# A nanobody against a bacterial DUF2158 domain-containing protein

The nanobody covers a two-part surface on its target, a bacterial DUF2158 domain-containing protein. One part is a largely helical stretch with exposed hydrophobic side chains, and the other is a strand region rich in charged residues. Every structure and every effect on binding described here comes from computation, not measurement.

Target sequence: MANYKVGSVVRLRSGGPDMTIKSIIGKEKKMPFTLIDAAWKDKGLNDGDPICVWFEGNTSKEDGFSLDLLDLIK

Starting nanobody: QVQLQESGGGLVQAGGSLRLSCAASGSISGIVITGWYRQAPGKLRELVAAITRTGRAEYADSVKGRFTISRDNAKNTVYLQMNSLKAEDTAVYYCNALKRVRGRSYDYWGQGTQVTVSS

The two are predicted to dock like this:
């Protein structure tokens, strides 16, 4: 059973770069986190899904992903 | 580029009401959160209320039950209905939009509109 937490390194099952979990939807119960999480849920994500960060060249990127799409790397 | 135009500020007596409007134009298709912040002299800017694209709203504790945020998607406009106004609501109110495009986030701000509540 995989233990996904802030700081975990994950990758899309289809491939691509390693990504670091920066936050988990629904973990923080205070504003502004509840608002930020609500915007991710508008995109179709759920409590427990991670927001991930990675680099494409020199540019940092962030996005949210369903856990179902991810493999835990470390 | 997103442009935000605020309107509806002014002078009002305590207990009165105002409705602020924030009309968004330009490249608006990535906006995920629109909201209102306020700043009184000598104080830090604080979040008042915000709403997501699908209508999920959050409020500061100090305004719950008195202020209502809403959106009209056809007009790309977000409203803040402010009822039961108090002197402590006096501030410049700023519209903010958070836009997400291709893994990047961008904040856009309006110029601000003054709300003054007299006793």
């Amino acid at each position: 059973m995989a233990n996904y937490k802030v700081g975990s390194v994950v990758r899309l099952r289809s491939g691509g770069p390693d990504m670091t979990i920066k936050s988990i939807i629904g973990k923080e119960k205070k504003m502004p986190f509840t608002l930020i999480d609500a915007a991710w849920k508008d995109k179709g994500l759920n409590d427990g899904d991670p927001i991930c960060v990675w680099f494409e060249g020199n540019t940092s990127k962030e996005d949210g992903f369903s856990l179902d799409l991810l493999d835990l790397i470390k | 580029q997103v442009q935000l135009q605020e309107s509806g500020g002014g002078l009002v007596q305590a207990g009165g009401s105002l409705r602020l409007s924030c009309a968004a134009s330009g490249s608006i298709s990535g906006i995920v959160i629109t909201g209102w912040y306020r700043q009184a002299p000598g104080k830090l800017r604080e979040l008042v209320a915000a709403i997501t694209r699908t209508g999920r709203a959050e409020y500061a504790d100090s305004v719950k039950g008195r202020f209502t945020i809403s959106r009209d998607n056809a007009k790309n406009t977000v409203y803040l209905q402010m009822n039961s106004l108090k002197a402590e609501d006096t501030a410049v109110y700023y519209c903010n939009a958070l836009k997400r495009v291709r893994g990047r986030s961008y904040d856009y701000w309006g110029q601000g509109t003054q709300v003054t509540v007299s006793s």

Numbering is sequential along each chain and follows no antibody scheme. At the start, the binder's CDR1 and CDR2 cover the target's Leu35, Ala38, Ala39 and Asp42, while CDR3 reaches Trp40 and the strand from Thr59 to Glu62. Each round edits the baseline, meaning the best design so far, and is compared with it. All edits are in the binder.

## Round 1: Ile33→Val

Ile33→Val lowers predicted affinity. In CDR1, the isoleucine rests against the target's Leu35 and Ala39, whereas the valine variant has no reliable pose. Valine is one carbon shorter and may fill this hydrophobic contact less well. Ile33 stays.

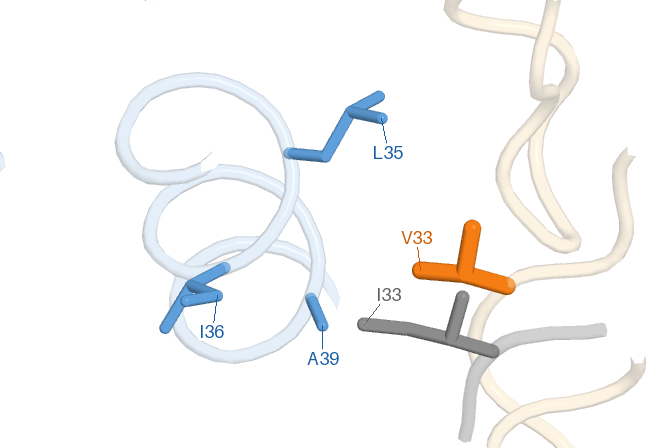
Ile33→Val beside target Leu35, Ile36 and Ala39, with the old side chain gray, the new one orange and target residues blue. The close-ups each come from a single predicted structure, whose polar contacts are dashed; the text goes by what most predictions agree on, which may be fewer bonds.

## Round 2: Arg56→Ile + Gly103→Tyr + Ser105→Asp

With Arg56→Ile + Gly103→Tyr + Ser105→Asp, predicted affinity is lower. In the baseline, CDR2's Arg56 touches target Ala38, while in CDR3 Gly103 makes a backbone-to-backbone hydrogen bond with target Glu62 and Ser105 grazes it. The variant's placement is uncertain. Aspartate could repel that glutamate, but the edits cannot be separated, and none is kept.

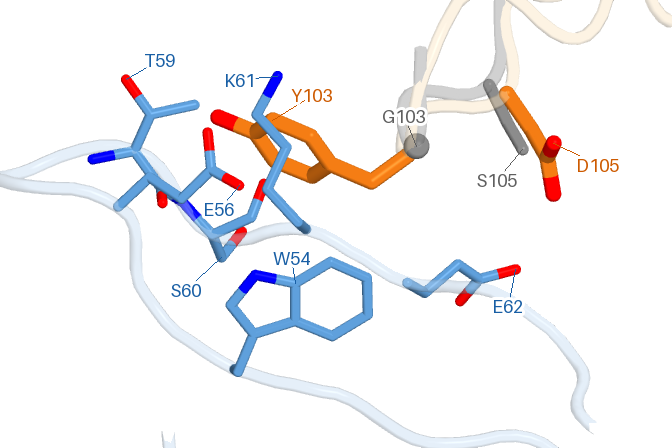
Gly103→Tyr and Ser105→Asp, laid onto the baseline pose near target Trp54, Lys61 and Glu62.

## Round 3: Ile51→Leu + Glu58→Arg

Predicted affinity is much lower for Ile51→Leu + Glu58→Arg in CDR2. Ile51 has no steady target contact, but Glu58 lies against the target's Met31 and Leu35. A longer side chain of opposite charge may fit poorly there, though no dependable pose shows this. Both edits are dropped.

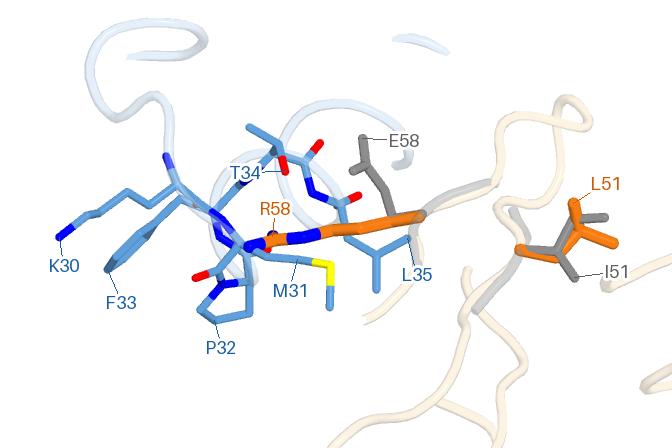
Glu58→Arg and Ile51→Leu, laid onto the baseline pose near target Met31, Thr34 and Leu35.

## Round 4: Gly103→Gln

Gly103→Gln gives higher predicted affinity. Glycine offers only its backbone hydrogen bond to target Glu62. Glutamine keeps that bond, lies against the target's Trp54, Lys61 and Asp63, and hydrogen-bonds to Asp63. A long, neutral amide seems well suited to this mix of aromatic and charged neighbours, even though binder Arg104 loses contact with Lys61. This design becomes the baseline.

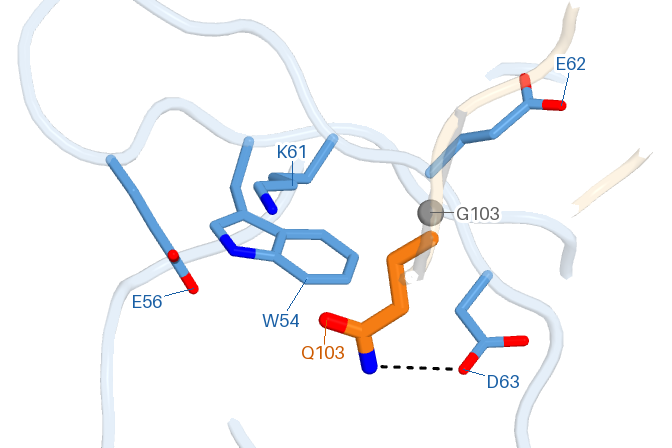
Gly103→Gln among target Trp54, Lys61, Glu62 and Asp63.

## Round 5: Ala50→Arg + Tyr59→Pro

Ala50→Arg + Tyr59→Pro leaves predicted affinity far lower. In CDR2, Ala50 touches target Leu35 and Tyr59 only brushes target Met31. The variant cannot be placed reliably. Arginine may crowd the leucine, and proline may distort the binder's backbone. The baseline stands.

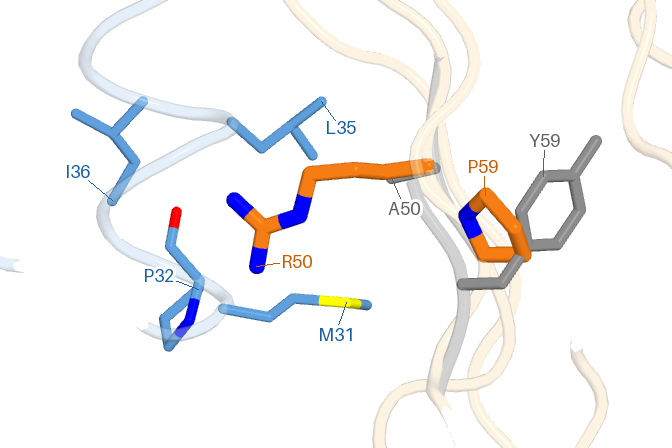
Ala50→Arg and Tyr59→Pro, laid onto the baseline pose near target Met31, Pro32 and Leu35.

## Round 6: Ala50→Thr

Ala50→Thr alone makes predicted affinity much lower, so it is discarded. Alanine's methyl group meets target Leu35, but with threonine no convincing complex emerges. That such a modest enlargement costs so much suggests there is little room here.

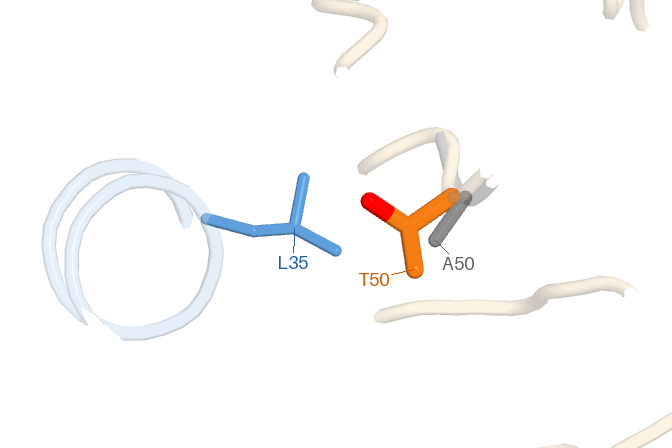
Ala50→Thr, laid onto the baseline pose beside target Leu35.

## Round 7: Arg104→Lys + Ser105→Asp

For Arg104→Lys + Ser105→Asp, predicted affinity is far lower. In the baseline's CDR3, Arg104 leans on target Thr59 and Ser105 now hydrogen-bonds to target Glu62. Lysine lacks arginine's broad, flat tip, and aspartate would put like charges together. Either might explain the loss of a reliable pose, and neither is kept.

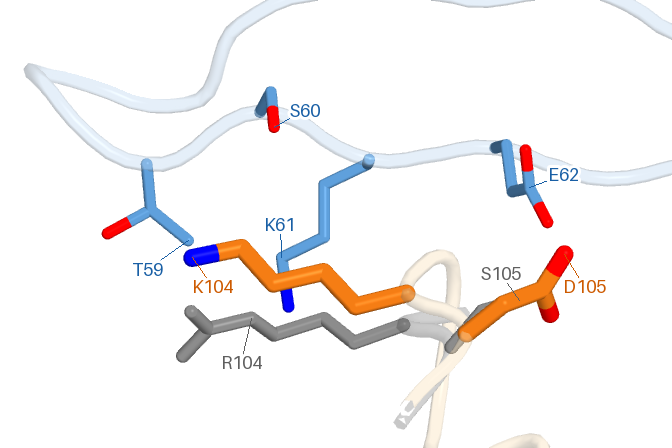
Arg104→Lys and Ser105→Asp, laid onto the baseline pose along target Thr59 to Glu62.

## Round 8: Ile33→Val

Ile33→Val, now on the Gln103 baseline, again yields lower predicted affinity. Isoleucine sits against the target's Leu35, Ile36 and Ala39, while valine only skims Leu35 and Ala39. This supports the idea that the extra carbon helps reach the helix, and Ile33 remains.

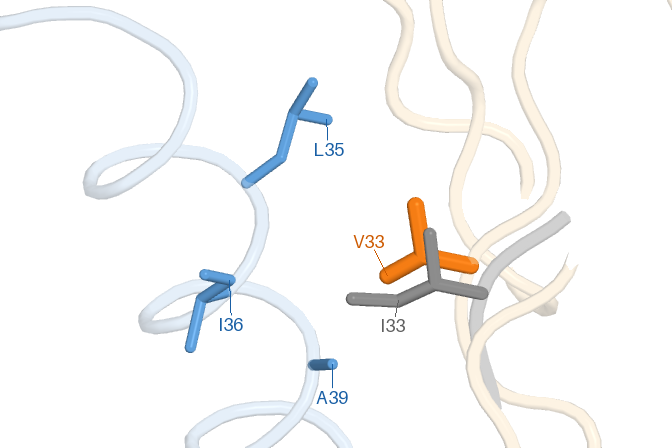
Ile33→Val facing target Leu35, Ile36 and Ala39.

## Round 9: Tyr59→Ile + Arg100→Ile

Predicted affinity falls steeply with Tyr59→Ile + Arg100→Ile. Tyr59 has only its marginal contact with target Met31, but CDR3's Arg100 lies against target Trp40 and forms a salt bridge with target Glu62. Isoleucine cannot form that bridge and may offer too little surface in exchange. The pose is unresolved, either edit could contribute, and both are dropped.

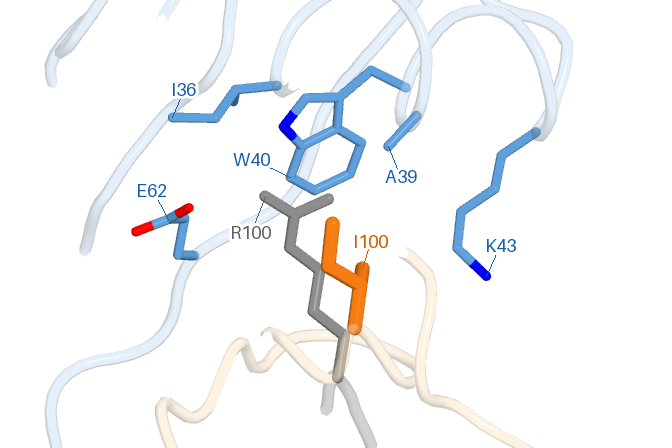
Arg100→Ile near target Ala39, Trp40, Lys43 and Glu62.

## Round 10: Glu58→Asp + Ser105→Ile

Glu58→Asp + Ser105→Ile also has much lower predicted affinity. Glu58 hydrogen-bonds to target Thr34 and touches both it and Leu35, contacts that the shorter aspartate may not reach. Isoleucine lacks the hydroxyl that Ser105 offers target Glu62. With no trustworthy pose to tell these effects apart, the baseline holds.

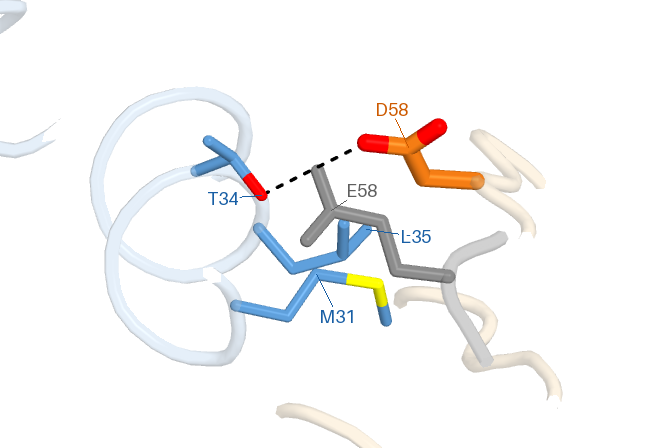
Glu58→Asp near target Met31, Thr34 and Leu35.

## Round 11: Ala50→Leu + Thr52→Lys + Glu58→Ile

The CDR2 set Ala50→Leu + Thr52→Lys + Glu58→Ile sends predicted affinity far lower. Ala50 and Glu58 both touch target Leu35, while Thr52 sits against the target's Ala38 and Ala39 and hydrogen-bonds to Asp42. Leucine and lysine add bulk close to the helix, and isoleucine cannot replace Glu58's bond to target Thr34. The variant finds no clear pose and is set aside.

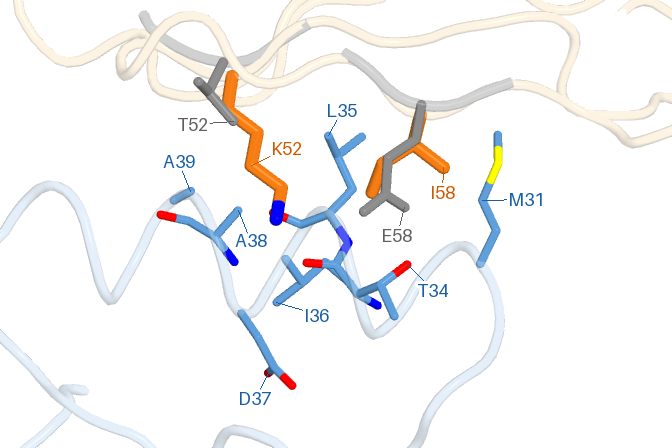
Glu58→Ile and Thr52→Lys, laid onto the baseline pose near target Thr34, Leu35, Ala38 and Ala39.

## Round 12: Thr54→Ser + Arg100→Leu

Under Thr54→Ser + Arg100→Leu, predicted affinity is much lower. CDR2's Thr54 touches and hydrogen-bonds to target Asp42, and serine retains the necessary hydroxyl. Leucine is the larger change, giving up Arg100's bridge to target Glu62 and perhaps matching target Trp40 poorly. It is the likelier cause, though the variant's pose is uncertain. Neither edit is carried forward.

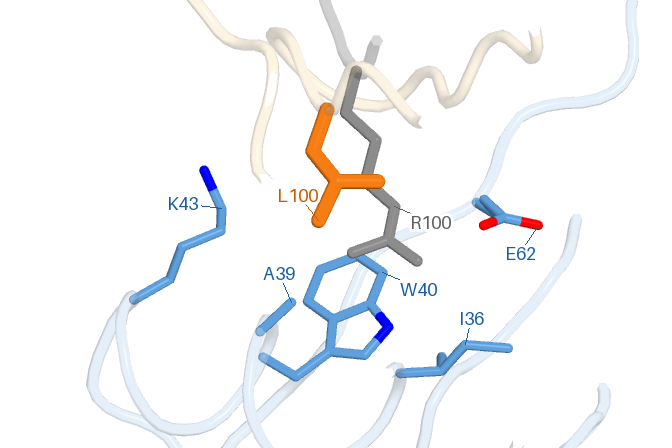
Arg100→Leu near target Ala39, Trp40, Lys43 and Glu62.

## Round 13: Ala50→Ile

Ala50→Ile brings a large drop in predicted affinity. Isoleucine might seem a natural partner for target Leu35, which the alanine touches, yet no reliable pose results. Together with the threonine result, this points to size as the limit more than polarity. Ala50 stays.

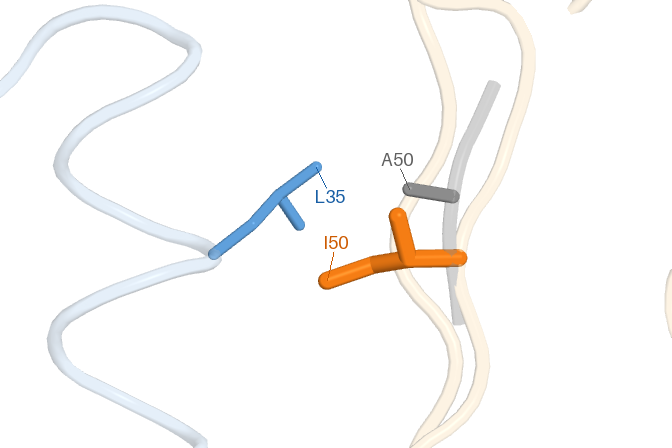
Ala50→Ile beside target Leu35.

## Round 14: Ser105→His

Predicted affinity is lower with Ser105→His. Histidine keeps serine's hydrogen bond to target Glu62 and also lies against Glu62 and Trp40. Nearby, binder Gln103 gains contact with Glu62, and binder Arg100 shifts its salt bridge from Glu62 to target Asp63. These contacts do not clearly explain the decline. Ser105 is retained.

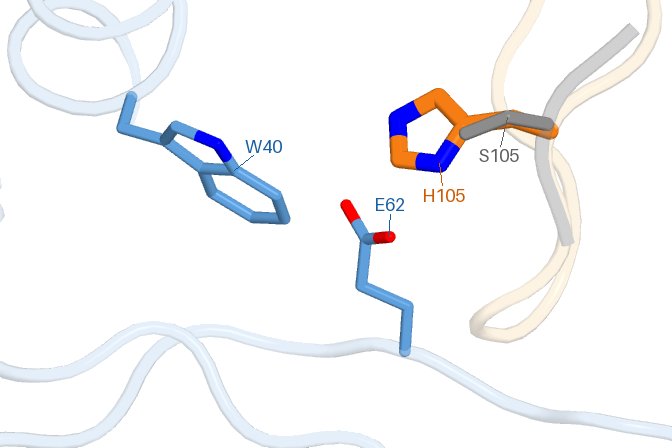
Ser105→His beside target Trp40 and Glu62.

## Round 15: Arg56→Ile + Val101→Leu

Arg56→Ile + Val101→Leu leaves predicted affinity about the same. Isoleucine preserves Arg56's contact with target Ala38 but gives up its salt bridge to target Asp42, so that bridge appears dispensable. CDR3 position 101 has no steady target contact with either side chain. The baseline is unchanged.

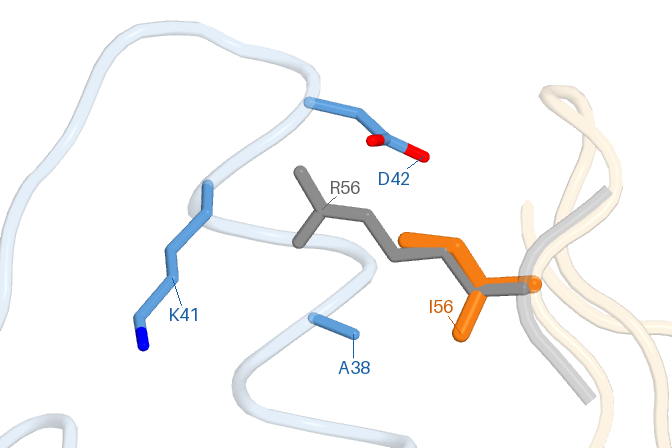
Arg56→Ile near target Ala38, Lys41 and Asp42.

## Round 16: Ile33→Leu + Arg100→Lys + Gln103→Ile

With Ile33→Leu + Arg100→Lys + Gln103→Ile, predicted affinity is far lower. Leucine changes the shape presented to the target's Leu35, Ile36 and Ala39. Lysine keeps Arg100's charge but offers target Trp40 no flat face, and isoleucine cannot make Gln103's side-chain bond to target Asp63. The variant has no settled pose, the cause is unclear, and it is dropped.

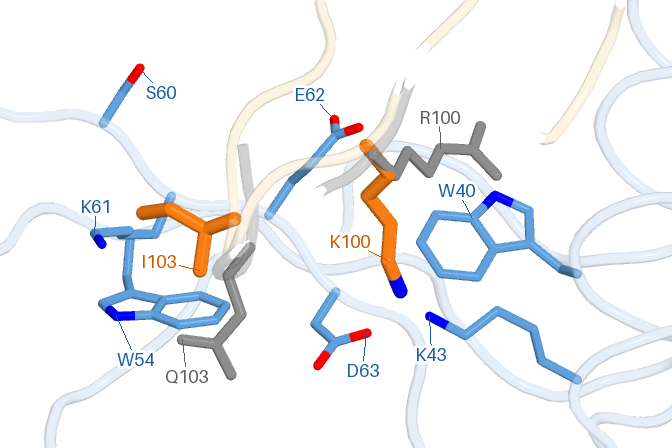
Gln103→Ile and Arg100→Lys, laid onto the baseline pose near target Trp40, Trp54, Glu62 and Asp63.

## Round 17: Lys99→Gln + Arg100→Phe

Lys99→Gln + Arg100→Phe makes predicted affinity higher. CDR3 position 99 has no steady target contact before or after. Phenylalanine gives up the salt bridge to target Glu62 but keeps the Trp40 contact and adds the target's Ala39 and Lys43. A flat ring may suit this patch better than the isoleucine, leucine or lysine tried earlier, though none was tested alone. Elsewhere, binder Arg56 gains contact with target Leu35, and binder Arg102 loses its backbone hydrogen bond to target Lys61. Both edits enter the baseline.

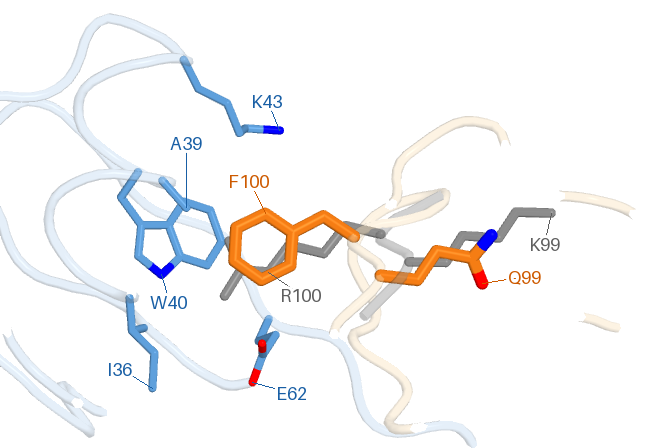
Arg100→Phe and Lys99→Gln, with target Ala39, Trp40, Lys43 and Glu62.

## Round 18: Arg53→Ser + Val101→Ala + Arg102→Asn

Predicted affinity rises with Arg53→Ser + Val101→Ala + Arg102→Asn. Positions 53 in CDR2 and 101 in CDR3 stay without steady target contacts. Where Arg102 only grazes target Lys61, Asn102 restores the backbone hydrogen bond, although binder Gln103 sits less closely against target Asp63. Removing positive charge near the lysine, or changing the loop's preferred shape, may help, but no edit is isolated. All three are carried forward.

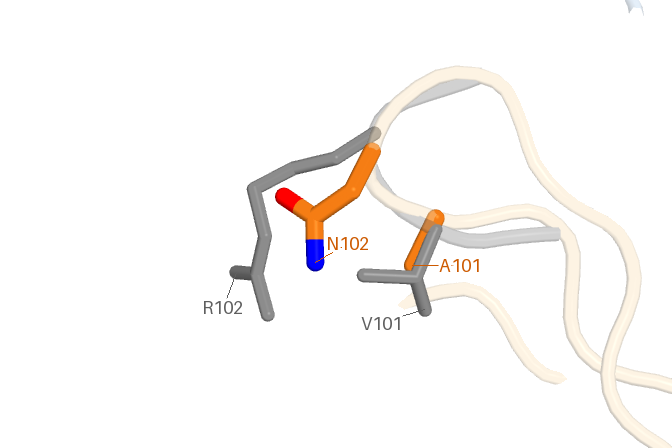
Arg102→Asn and Val101→Ala, with no target residue close enough to be drawn.

## Round 19: Ile33→Val + Thr54→Ser + Arg56→Leu

For Ile33→Val + Thr54→Ser + Arg56→Leu, predicted affinity is essentially unchanged. Valine keeps target Leu35 but loses Ile36 and Ala39. Serine keeps the hydrogen bond to target Asp42 without threonine's close fit, and leucine touches Leu35 but no longer target Ala38. The thinner contacts do not explain the level result, and valine's earlier cost may depend on context. The baseline stays.

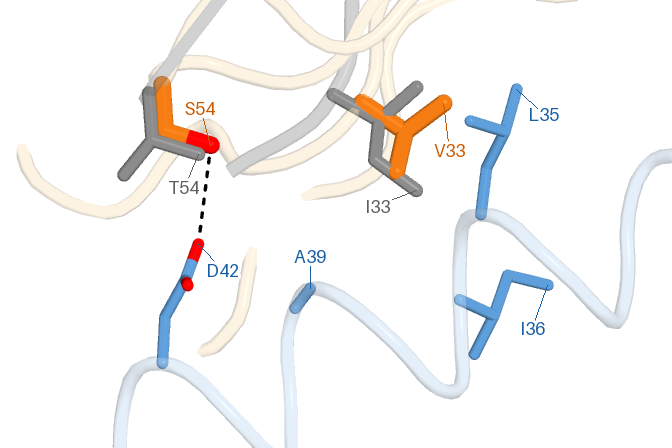
Ile33→Val and Thr54→Ser near target Leu35, Ile36, Ala39 and Asp42.

## The resulting design

The best design is the one from round 18, carrying Arg53→Ser + Lys99→Gln + Arg100→Phe + Val101→Ala + Arg102→Asn + Gly103→Gln. Its predicted affinity is far higher than the starting nanobody's, and its modelled interface is moderately confident.

Final nanobody: QVQLQESGGGLVQAGGSLRLSCAASGSISGIVITGWYRQAPGKLRELVAAITSTGRAEYADSVKGRFTISRDNAKNTVYLQMNSLKAEDTAVYYCNALQFANQRSYDYWGQGTQVTVSS

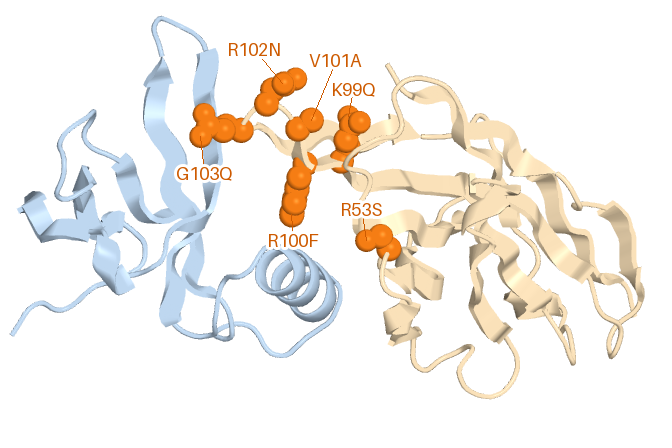
The whole final complex, with the target pale blue, the binder pale orange and the side chains that differ from the start as orange spheres.

## What this target wants from a binder

On the helical side, the predictions favor close hydrophobic cover of the target's Leu35, Ile36 and Ala39, best supplied by isoleucine at binder position 33. They favor alanine at 50, glutamate at 58 to reach target Thr34, and a hydroxyl at 54 for target Asp42. Binder Val32, Leu47 and Thr52 complete this face, and position 56 accepts hydrophobic replacements in some combinations. Phenylalanine at 100, introduced alongside Gln99, covers the target's Ala39, Trp40 and Lys43.

Along the strand, the predictions favor backbone hydrogen bonds from binder positions 102 and 103 to the target's Lys61 and Glu62. Glutamine at 103, which reaches target Trp54 and Asp63, is the only gain traced to a single edit. Binder Arg104 lies along target Thr59 to Lys61, and the small Ser105 bonds to Glu62.

The predictions most clearly disfavor enlarging Ala50, and histidine at 105 also costs predicted affinity. Replacing Glu58, putting aspartate at 105, or using isoleucine, leucine or lysine at 100 also looks unfavorable, though that evidence comes only from combined edits.